# Tuning an antibody against an IPT/TIG domain, mutation by mutation

The surface this binder covers is a mixed one: exposed valines along β-strands, an arginine and a histidine close by, and loops that add small polar residues and an aspartate. It belongs to an IPT/TIG domain-containing protein from Deinococcaceae. The binder is an antibody Fv, with one heavy and one light variable domain. No measurement stands behind what follows: models generate the structures, and scoring those modelled interfaces gives the predicted effect on binding.

Target: MKRAIILLTLTATLAACAPTQTQTPMNVQVTPVLVQVSEATAPGGTVTVQGRHLGGPSTARIRLGATEDGRGGYLVPAANIVSWTDSKIVFTVPAGAPVGGGWLFIEVAGRQSTGLPYSVKSAQ

Starting antibody, heavy then light: VH: EVQLVQSGAEVKKPGSSVKVSCKASGYTFTNYFMNWVRQAPGQGLEWMGEIFPLYGLTFYAQKFQGRVTITADKSTSTAYMELSSLRSEDTAVYYCARLALLSEDGYAMDYWGQGTTVTVSS VL: DIQMTQSPSSLSASVGDRVTITCRISENRDYELAWYQQKPGKAPKLLIYAADKLADGVPSRFSGSGSGTDFTLTISSLQPEDFATYYCQHSYYSEPTFGQGTKLEIK

Folding the sequences together gives this model.
């Protein structure tokens, strides 16, 4: 079932500028909040993230191994995303992911979430 | 035992502001969204906004955008809701409610404050 | 703009009756839907979350069902303490929104 995407402004083009705010809240900015992440796992393992305002999969990215301020790290490939709802994300750790500590973030329509510490375990 | 205890009833004039407090206990205040919901006499429930206290991040109902301010004091585990430019139709009971992720299946408001009656009259 | 409509808006029933209240959402989406009970002068109380999950301490005579656009709260055998107003509520992708309420009264 397709979810309502937070990008409700997609059809409100400048060509339709007479309309107006009456149809879509165009300026609402909501930071995605990550509340909880499952325990550390090795590459190939399943990770569950719970939060609020996480949007949906069409514009979304997952960043692992970032610094606490959300810079750096690496993006999880789209093929590794198992499911994505406004409150829960399930993905697998990429096969070549660097082992070690870092920070997990998501990005939804260009907005970066809050972060959670997350470690990738060695594969053995 | 989770408890949310709100400040007492208020009587206000049109055009003024009101600030209602909600003191939380029995859980880690910064780990849960706090929501504000109001109910006018004889009417249903109306969501006003939320805060995630750890970061001070808020999201307001469009109807109240520009008039509502929600804040949290982590050191006292207390959330606040301030509504400005009061009108008679703002007469209502105002509730705080903790929003919890109950298992993997989604959010609900599992604990509510006792309510604060705000009466706006000339 | 998402609309939520509860049916019926009020209902009279007797102790022991099976009662069904519905909540309809204007768009077919995955909704995290909750049901609340409110007695006069009291704060609402959570009954059901995630459409069909019973909240802690809520009697098993309460149940929820549904998905997409149509959701149902059922009380299998009505008790005297169940006379109250019931609200559905969703919070997915948008502002949390409550239904208008269903008042359940003694017949």
């Amino acid at each position: 079932m397709k979810r309502a995407i937070i990008l409700l402004t997609l059809t409100a083009t400048l060509a339709a500028c007479a309309p107006t705010q009456t149809q879509t809240p165009m300026n609402v900015q909501v930071t995605p909040v990550l509340v909880q992440v499952s325990e550390a796992t090795a590459p190939g393992g399943t990770v569950t993230v719970q939060g609020r305002h996480l949007g949906g999969p069409s514009t979304a990215r997952i960043r692992l191994g970032a610094t606490e301020d959300g810079r750096g790290g690496y993006l999880v490939p789209a093929a590794n995303i198992v499911s994505w709802t406004d409150s829960k994300i399930v993905f697998t750790v990429p096969a070549g992911a660097p082992v070690g500590g870092g920070w997990l973030f998501i990005e939804v329509a260009g907005r970066q979430s809050t972060g959670l510490p997350y470690s990738v375990k060695s594969a053995q | 035992e989770v408890q949310l205890v709100q400040s007492g009833a208020e009587v206000k004039k049109p055009g003024s502001s009101v600030k209602v407090s909600c003191k939380a206990s029995g859980y880690t205040f910064t780990n849960y969204f706090m929501n504000w919901v109001r109910q006018a006499p004889g009417q249903g429930l109306e969501w006003m906004g939320e805060i995630f206290p750890l970061y001070g991040l808020t999201f307001y109902a469009q109807k109240f955008q520009g008039r509502v301010t929600i804040t949290a004091d982590k050191s006292t585990s207390t959330a606040y809701m301030e509504l400005s430019s009061l009108r008679s139709e703002d007469t209502a009971v105002y509730y705080c409610a903790r929003l919890a992720l109950l298992s993997e299946d989604g959010y609900a408001m599992d604990y509510w404050g006792q309510g604060t009656t705000v009466t706006v009259s000339s | 703009d998402i609309q939520m409509t509860q049916s019926p808006s009020s209902l009279s029933a007797s102790v022991g009756d099976r009662v069904t209240i519905t909540c309809r959402i204007s768009e077919n989406r995955d909704y995290e839907l909750a049901w609340y009970q409110q007695k006069p002068g009291k704060a609402p109380k959570l009954l059901i979350y995630a459409a069909d999950k019973l909240a802690d301490g809520v009697p098993s005579r309460f149940s929820g069902s549904g998905s997409g656009t149509d959701f149902t709260l059922t009380i299998s055998s009505l008790q005297p303490e169940d006379f109250a107003t019931y609200y559905c509520q969703h919070s997915y992708y948008s502002e949390p929104t409550f239904g208008q309420g269903t008042k359940l009264e003694i017949k």

Numbers run sequentially along each chain as shown, not by an antibody numbering scheme. In the starting model, heavy F33, F52 and F59 cover the target's valines V28, V30 and V33. Heavy E50 forms a salt bridge with the target's R52, and heavy E104 forms one with its K88. The light chain reaches the target's R3, S87 and D86. Each mutant below is compared with the template, meaning the best design so far.

## 1. Heavy L99W

The first mutation swaps leucine for tryptophan in CDR-H3. On this binder, L99W is predicted to bind the target more loosely, so the template stays as it is. In the template, heavy L99 lies against the target's R52. For W99 the model settles on no reliable placement, so the contacts cannot say why the larger ring does poorly here.

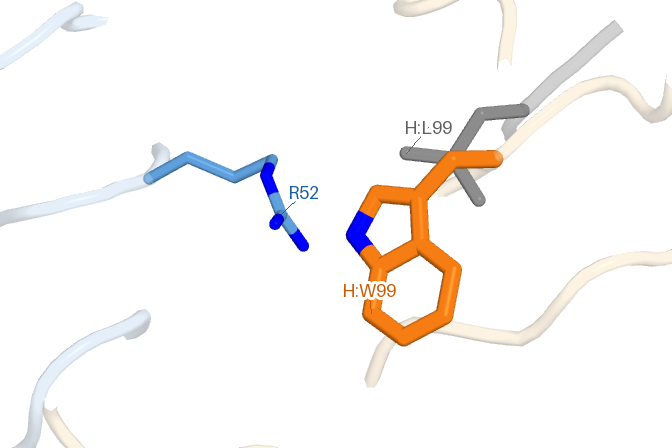
Heavy L99W beside the target's R52, with the old side chain in gray, the new one in orange and the target's residues in blue. Dashes in these pictures mark polar contacts in a single prediction; the description keeps to bonds found in a majority of the models.

## 2. Heavy Y55T

This mutant trades a tyrosine in CDR-H2 for threonine. What Y55T does, basically, is reduce the predicted binding, and the template is kept. Heavy Y55 rests on the target's T114. Threonine is much smaller and has no ring to lay there, which may contribute, but its modelled position is too uncertain to show what replaces the contact.

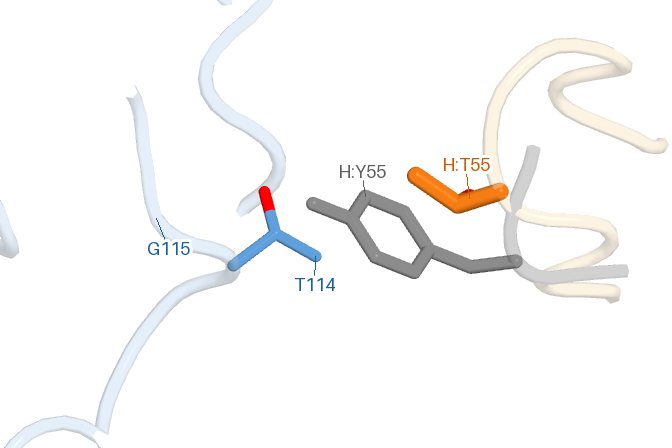
Heavy Y55T with the target's T114 and G115.

## 3. Heavy Y55S

The same tyrosine now becomes serine. With Y55S in place, the target is engaged about as well as by the template, according to the prediction, and the template does not change. S55 makes no lasting contact, so the tyrosine's hold on T114 is gone. The antibody also shifts, bringing light Y92 against the target's Q23 and light Y93 against its P25. Those new contacts may offset the loss, though the contacts do not explain why serine fares better than threonine.

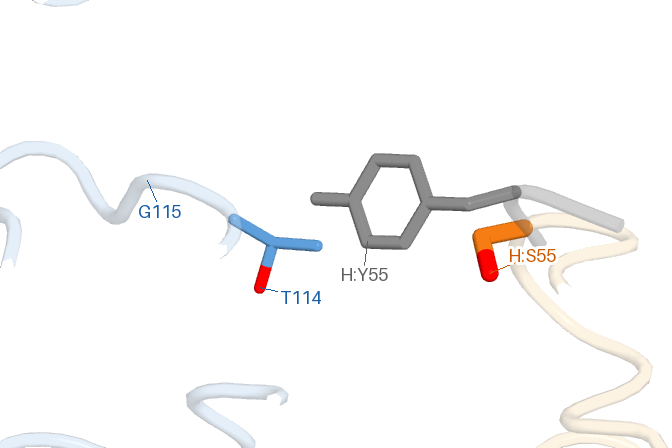
Heavy Y55S with the target's T114 and G115.

## 4. Heavy Y107F

In CDR-H3, tyrosine becomes phenylalanine, which keeps the ring and removes the hydroxyl. On this binder, Y107F is predicted to bind the target far more tightly, and it joins the template. Heavy Y107 hydrogen-bonds to the backbone of the target's G51 and touches G51 and S87. F107 gives up that bond but lies against V35, G51, R52 and S87. The pose shifts too: heavy F59 gains V33 and heavy L101 gains Q36, while heavy E104 loses its salt bridge with K88. A likely reason for the gain is that a fully nonpolar ring suits the ground beside V35 better.

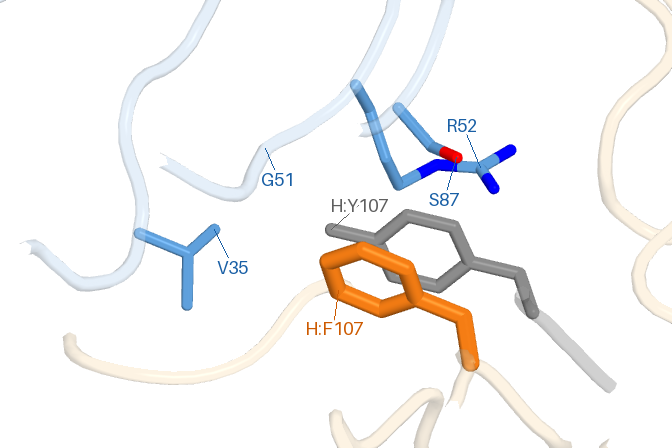
Heavy Y107F with the target's V35, G51, R52 and S87.

## 5. Heavy F52Y with light P96F

Two mutations arrive together: phenylalanine to tyrosine in CDR-H2, and proline to phenylalanine in CDR-L3. What F52Y and P96F do, basically, is boost the predicted binding, and both are carried forward. Heavy Y52 keeps the contact with the target's V33 that F52 had. Light P96 only grazes R52, whereas F96 lies firmly against it. Around them, heavy E50 also comes to rest on R52 and light S94 hydrogen-bonds to D86, while heavy F59 loses V33 and heavy F107 loses S87. The new aromatic contact with R52 may help, but the pair was modelled together, so neither mutation can claim the gain.

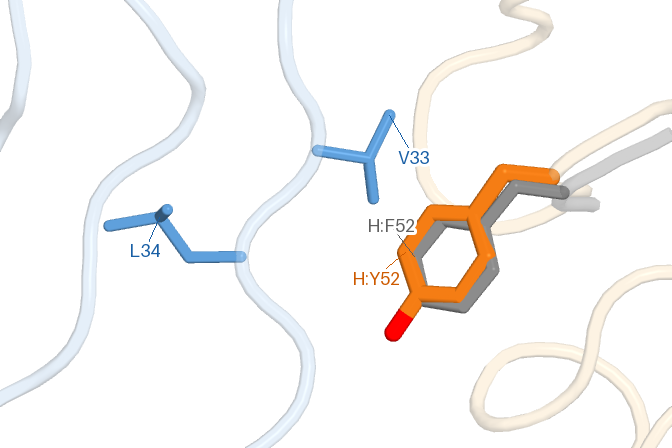
Heavy F52Y with the target's V33 and L34.

## 6. Light S94V

Here a serine in CDR-L3 becomes valine. With S94V in place, the target is engaged worse than by the template in the prediction, so the mutation is dropped. Light S94 is busy: its backbone hydrogen-bonds to the target's R52 and D86, and its side chain to D86 and to the backbone of H53. V94 keeps only slight contact with R52 and H53. Heavy F59 regains V33, but heavy E50 no longer rests on R52. The probable cause is that valine's side chain cannot hydrogen-bond.

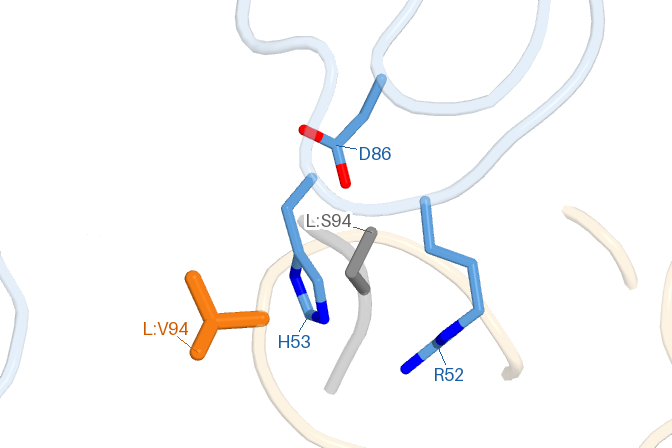
Light S94V with the target's R52, H53 and D86.

## 7. Heavy E104H with light S94Y

This double mutant puts histidine in CDR-H3 and tyrosine in CDR-L3. On this binder, E104H and S94Y together are predicted to bind the target more loosely, and neither is kept. Heavy E104 offers a backbone hydrogen bond to the target's Q50. H104 keeps it and adds a side-chain hydrogen bond and a contact with Q36. Light Y94, by contrast, holds only its contact with H53, without the hydrogen bonds of S94. The pose shifts and heavy E50 again leaves R52. Losing the serine's polar contacts may outweigh what histidine adds, but the pair does not separate the two effects.

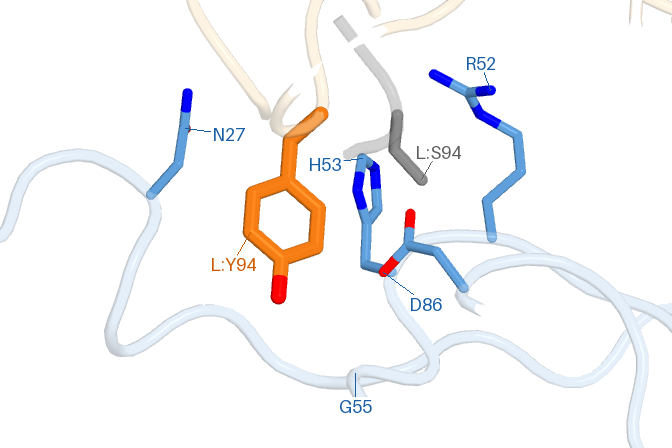
Light S94Y with the target's N27, R52, H53, G55 and D86.

## 8. Light S94M

Methionine is the next residue at this CDR-L3 position. What S94M does, basically, is reduce the predicted binding, and the template keeps its serine. M94 reaches the target's P25 and V30 and still touches H53, and heavy F59 gains V33. All the hydrogen bonds made by S94 disappear. The added nonpolar contact apparently does not repay that loss.

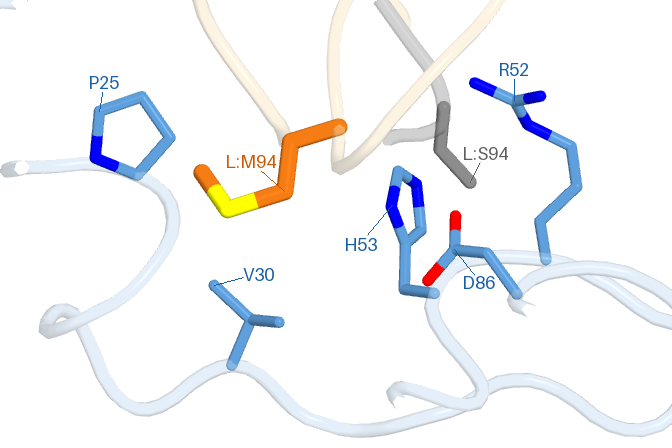
Light S94M with the target's P25, V30, R52, H53 and D86.

## 9. Heavy G106N with light F96Y

Asparagine replaces a glycine in CDR-H3, while tyrosine replaces phenylalanine in CDR-L3. With G106N and F96Y in place, the target is engaged worse than by the template, again as a prediction, and both are set aside. Position 106 has no lasting contact with the target before or after. Light Y96 stays against the target's R52 and even adds a hydrogen bond to it. The pose shifts, heavy F107 gains S87 and heavy E50 loses its contact with R52. These changes do not clearly explain the result, and the pair leaves open which mutation is to blame.

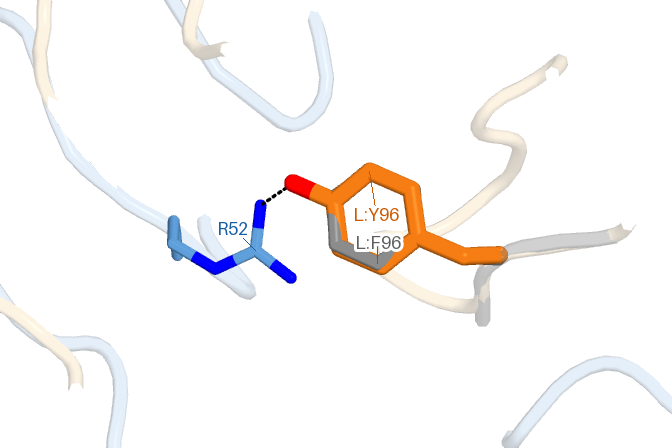
Light F96Y with the target's R52, the old binder laid onto the new pose.

## 10. Light Y92Q

A tyrosine in CDR-L3 becomes glutamine. On this binder, Y92Q is predicted to bind the target about as tightly as the template, which stays unchanged. Light Y92 touched R3 and D86 in the starting model, but in the current template it has no lasting contact, and neither does Q92. With nothing to lose at the interface, a neutral result is what one would expect.

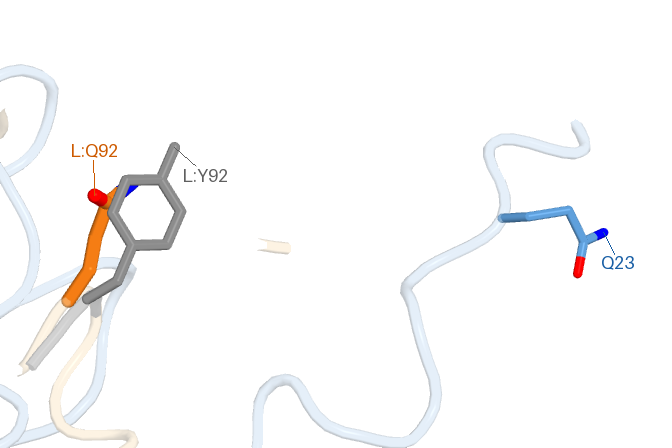
Light Y92Q with the target's Q23.

## 11. Heavy Y52T

Position 52 in CDR-H2 changes again, from tyrosine to threonine. What Y52T does, basically, is reduce the predicted binding, so Y52 remains. The tyrosine covers the target's V33, while T52 hardly reaches it. Heavy F33 gains V35 and light S94 gains a hydrogen bond to H53, yet neither makes up the difference. Threonine is probably too small to cover the valine.

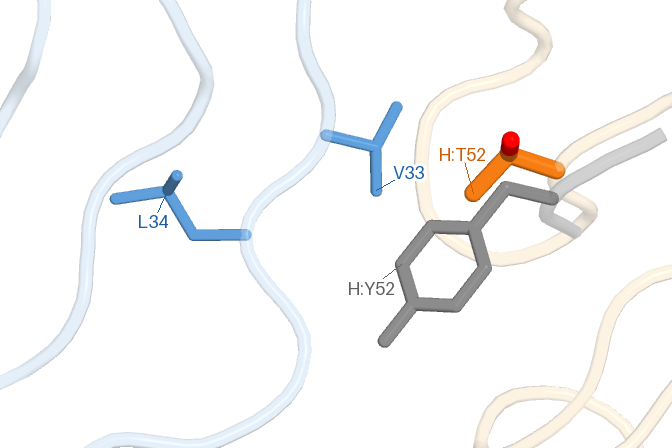
Heavy Y52T with the target's V33 and L34.

## 12. Heavy L101A

This mutant trims a leucine in CDR-H3 to alanine. With L101A in place, the target is engaged about as well as by the template, by prediction, and the template stands. Heavy L101 lies on the target's Q36 and Q50, and A101 has only faint contact with either. Nearby, heavy F33 gains V35, heavy F107 gains Q50, and the backbone of heavy S103 hydrogen-bonds to Q50 as that of E104 lets go. These neighbors may compensate for the smaller side chain.

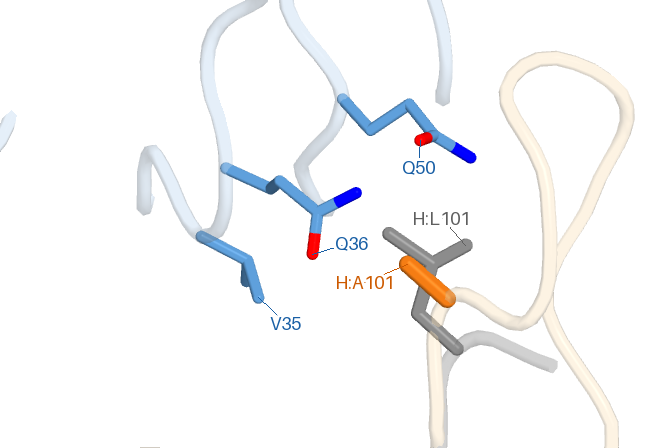
Heavy L101A with the target's V35, Q36 and Q50.

## 13. Light Y31F

In CDR-L1, tyrosine loses its hydroxyl and becomes phenylalanine. On this binder, Y31F is predicted to bind the target about as tightly as the template, and it is not carried forward. Neither ring has a lasting contact with the target. The pose shifts and light D1 comes to touch K2, with no clear effect. The hydroxyl seems to matter little here.

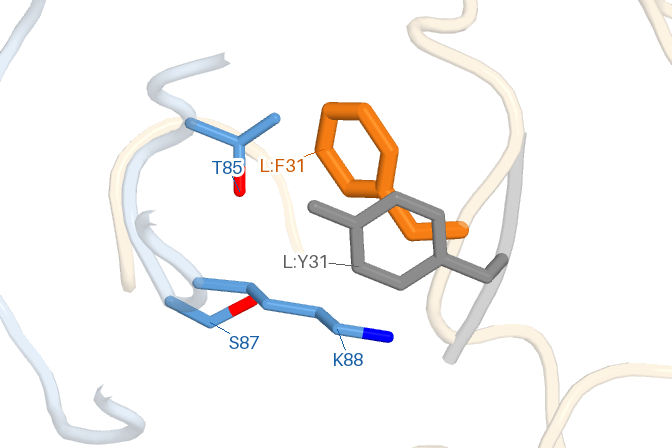
Light Y31F with the target's T85, S87 and K88.

## 14. Light E95L

Glutamate in CDR-L3 becomes leucine, exchanging a charge for a nonpolar side chain. What E95L does, basically, is leave the predicted binding about where it was, and the template is retained. Light E95 has no lasting contact, while L95 settles on the target's Q23. As the pose shifts, heavy F59 gains V33 and light S94 touches R52. The extra contacts bring no clear gain, perhaps because a polar glutamine offers leucine little.

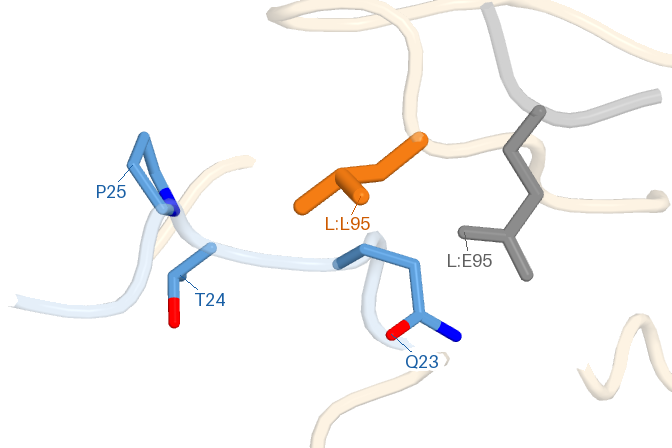
Light E95L with the target's Q23, T24 and P25.

## 15. Heavy F107E with light S94D

Two acidic residues enter at once, glutamate in CDR-H3 and aspartate in CDR-L3. With F107E and S94D in place, the target is engaged far worse than by the template in the prediction, and both are rejected. Heavy F107 lies against the target's V35, G51 and R52. E107 keeps only R52, now through a salt bridge. Light D94 still contacts and hydrogen-bonds H53, but its negative charge sits close to that of D86. Heavy Y52 and L101 both move onto V35. Lost nonpolar contact and charge repulsion are both plausible causes, and the pair does not separate them.

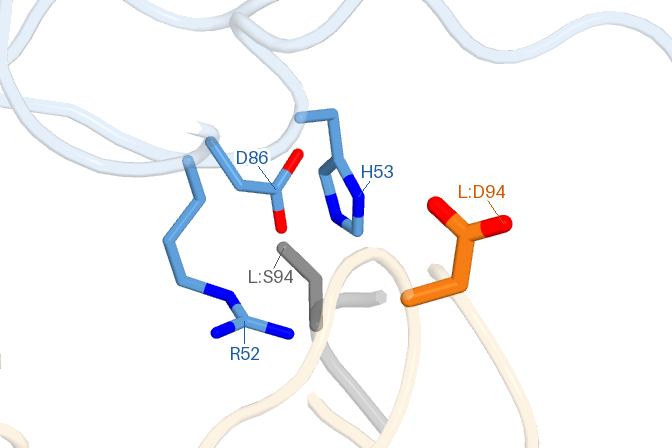
Light S94D with the target's R52, H53 and D86.

## 16. Heavy L99W

The tryptophan from the first mutant returns, this time on a template that carries Y107F, F52Y and P96F. On this binder, L99W is now predicted to bind the target more tightly, and it joins the template. Heavy L99 touches the target's R52, while W99 covers both G51 and R52. The pose shifts: heavy F107 gains Q50 and S87 but leaves R52, light S94 loses some of its hydrogen bonds, and light D30 comes near the like-charged D86. The broad aromatic surface over R52 probably outweighs these costs. Which earlier mutation makes room for it remains unknown.

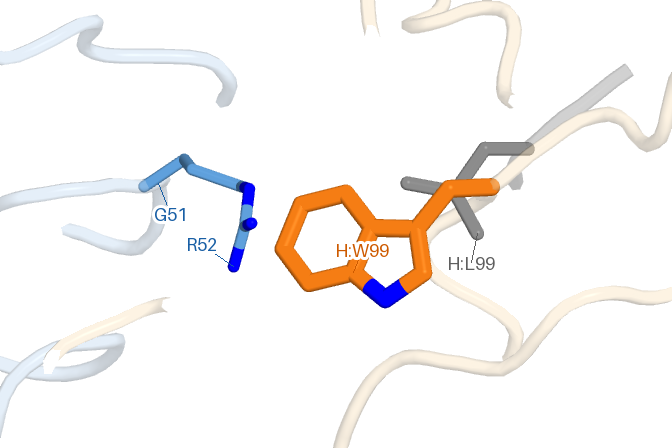
Heavy L99W with the target's G51 and R52.

## 17. Light Y93N

A tyrosine in CDR-L3 becomes asparagine. What Y93N does, basically, is leave the predicted binding about as it was, and the template does not change. Light Y93 met G55, G56 and D86 in the starting model, but it has no lasting contact in the current template, and N93 finds none either. The pose shifts without a clear benefit.

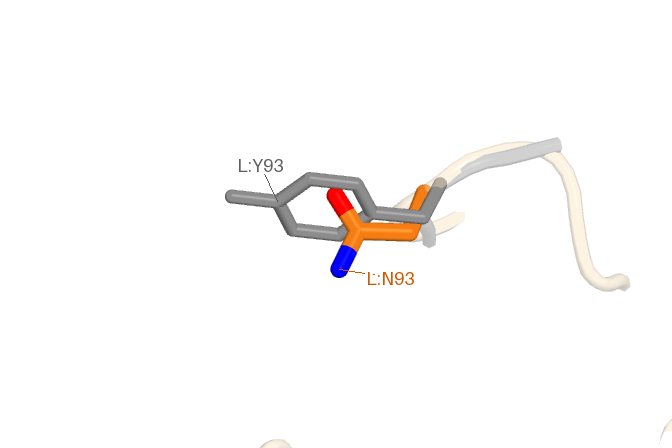
Light Y93N, with no target residue close enough to be drawn.

## The resulting design

The best design overall is the template that gained L99W in the sixteenth mutant. It carries heavy Y107F, F52Y and L99W and light P96F, and its binding is predicted to be far better than that of the starting antibody.

Final antibody, heavy then light: VH: EVQLVQSGAEVKKPGSSVKVSCKASGYTFTNYFMNWVRQAPGQGLEWMGEIYPLYGLTFYAQKFQGRVTITADKSTSTAYMELSSLRSEDTAVYYCARWALLSEDGFAMDYWGQGTTVTVSS VL: DIQMTQSPSSLSASVGDRVTITCRISENRDYELAWYQQKPGKAPKLLIYAADKLADGVPSRFSGSGSGTDFTLTISSLQPEDFATYYCQHSYYSEFTFGQGTKLEIK

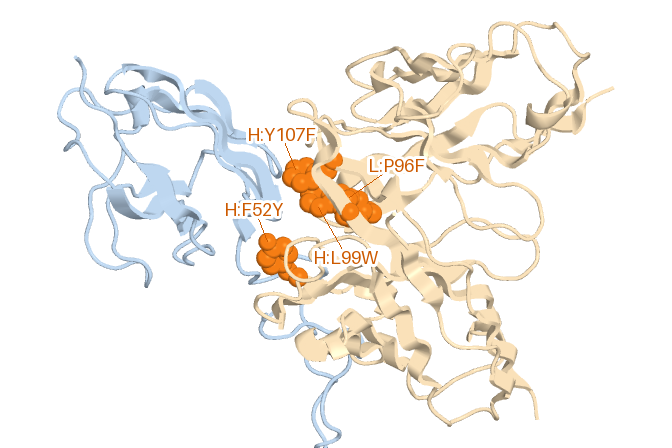
The whole final complex, with the target in pale blue, the binder in pale orange and the side chains that differ from the start as orange spheres.

## What this target wants from a binder

The predictions favor a heavy chain that lays aromatic side chains over the target's valines and R52. Position 107 gives the clearest lesson: phenylalanine is far better than tyrosine, and glutamate, tested only alongside S94D, goes with a large loss. Position 52 wants a ring over V33, since threonine is too small, though tyrosine's own advantage over phenylalanine is unproven. Tryptophan at 99 helps only on the later template, so its value depends on its surroundings.

In the light chain, position 94 favors a small polar residue. Serine hydrogen-bonds around H53 and D86, and valine and methionine are each predicted to be worse. Tyrosine and aspartate also accompany losses, but only in pairs. Phenylalanine at 96 sits well on R52, though its benefit was never isolated.

Heavy E50, which pairs its charge with R52, and heavy F33, L57 and F59 hold contacts in the final model but were never mutated, so keeping them is the cautious choice. Heavy 101 and light 31, 92, 93 and 95 tolerate the changes tried. Heavy 55 accepts serine but not threonine, so tyrosine is the safer choice there. Above all, the predictions advise against giving up nonpolar contact near V33 and V35, or the serine's hydrogen bonds at light 94, and they urge caution about adding negative charge near D86.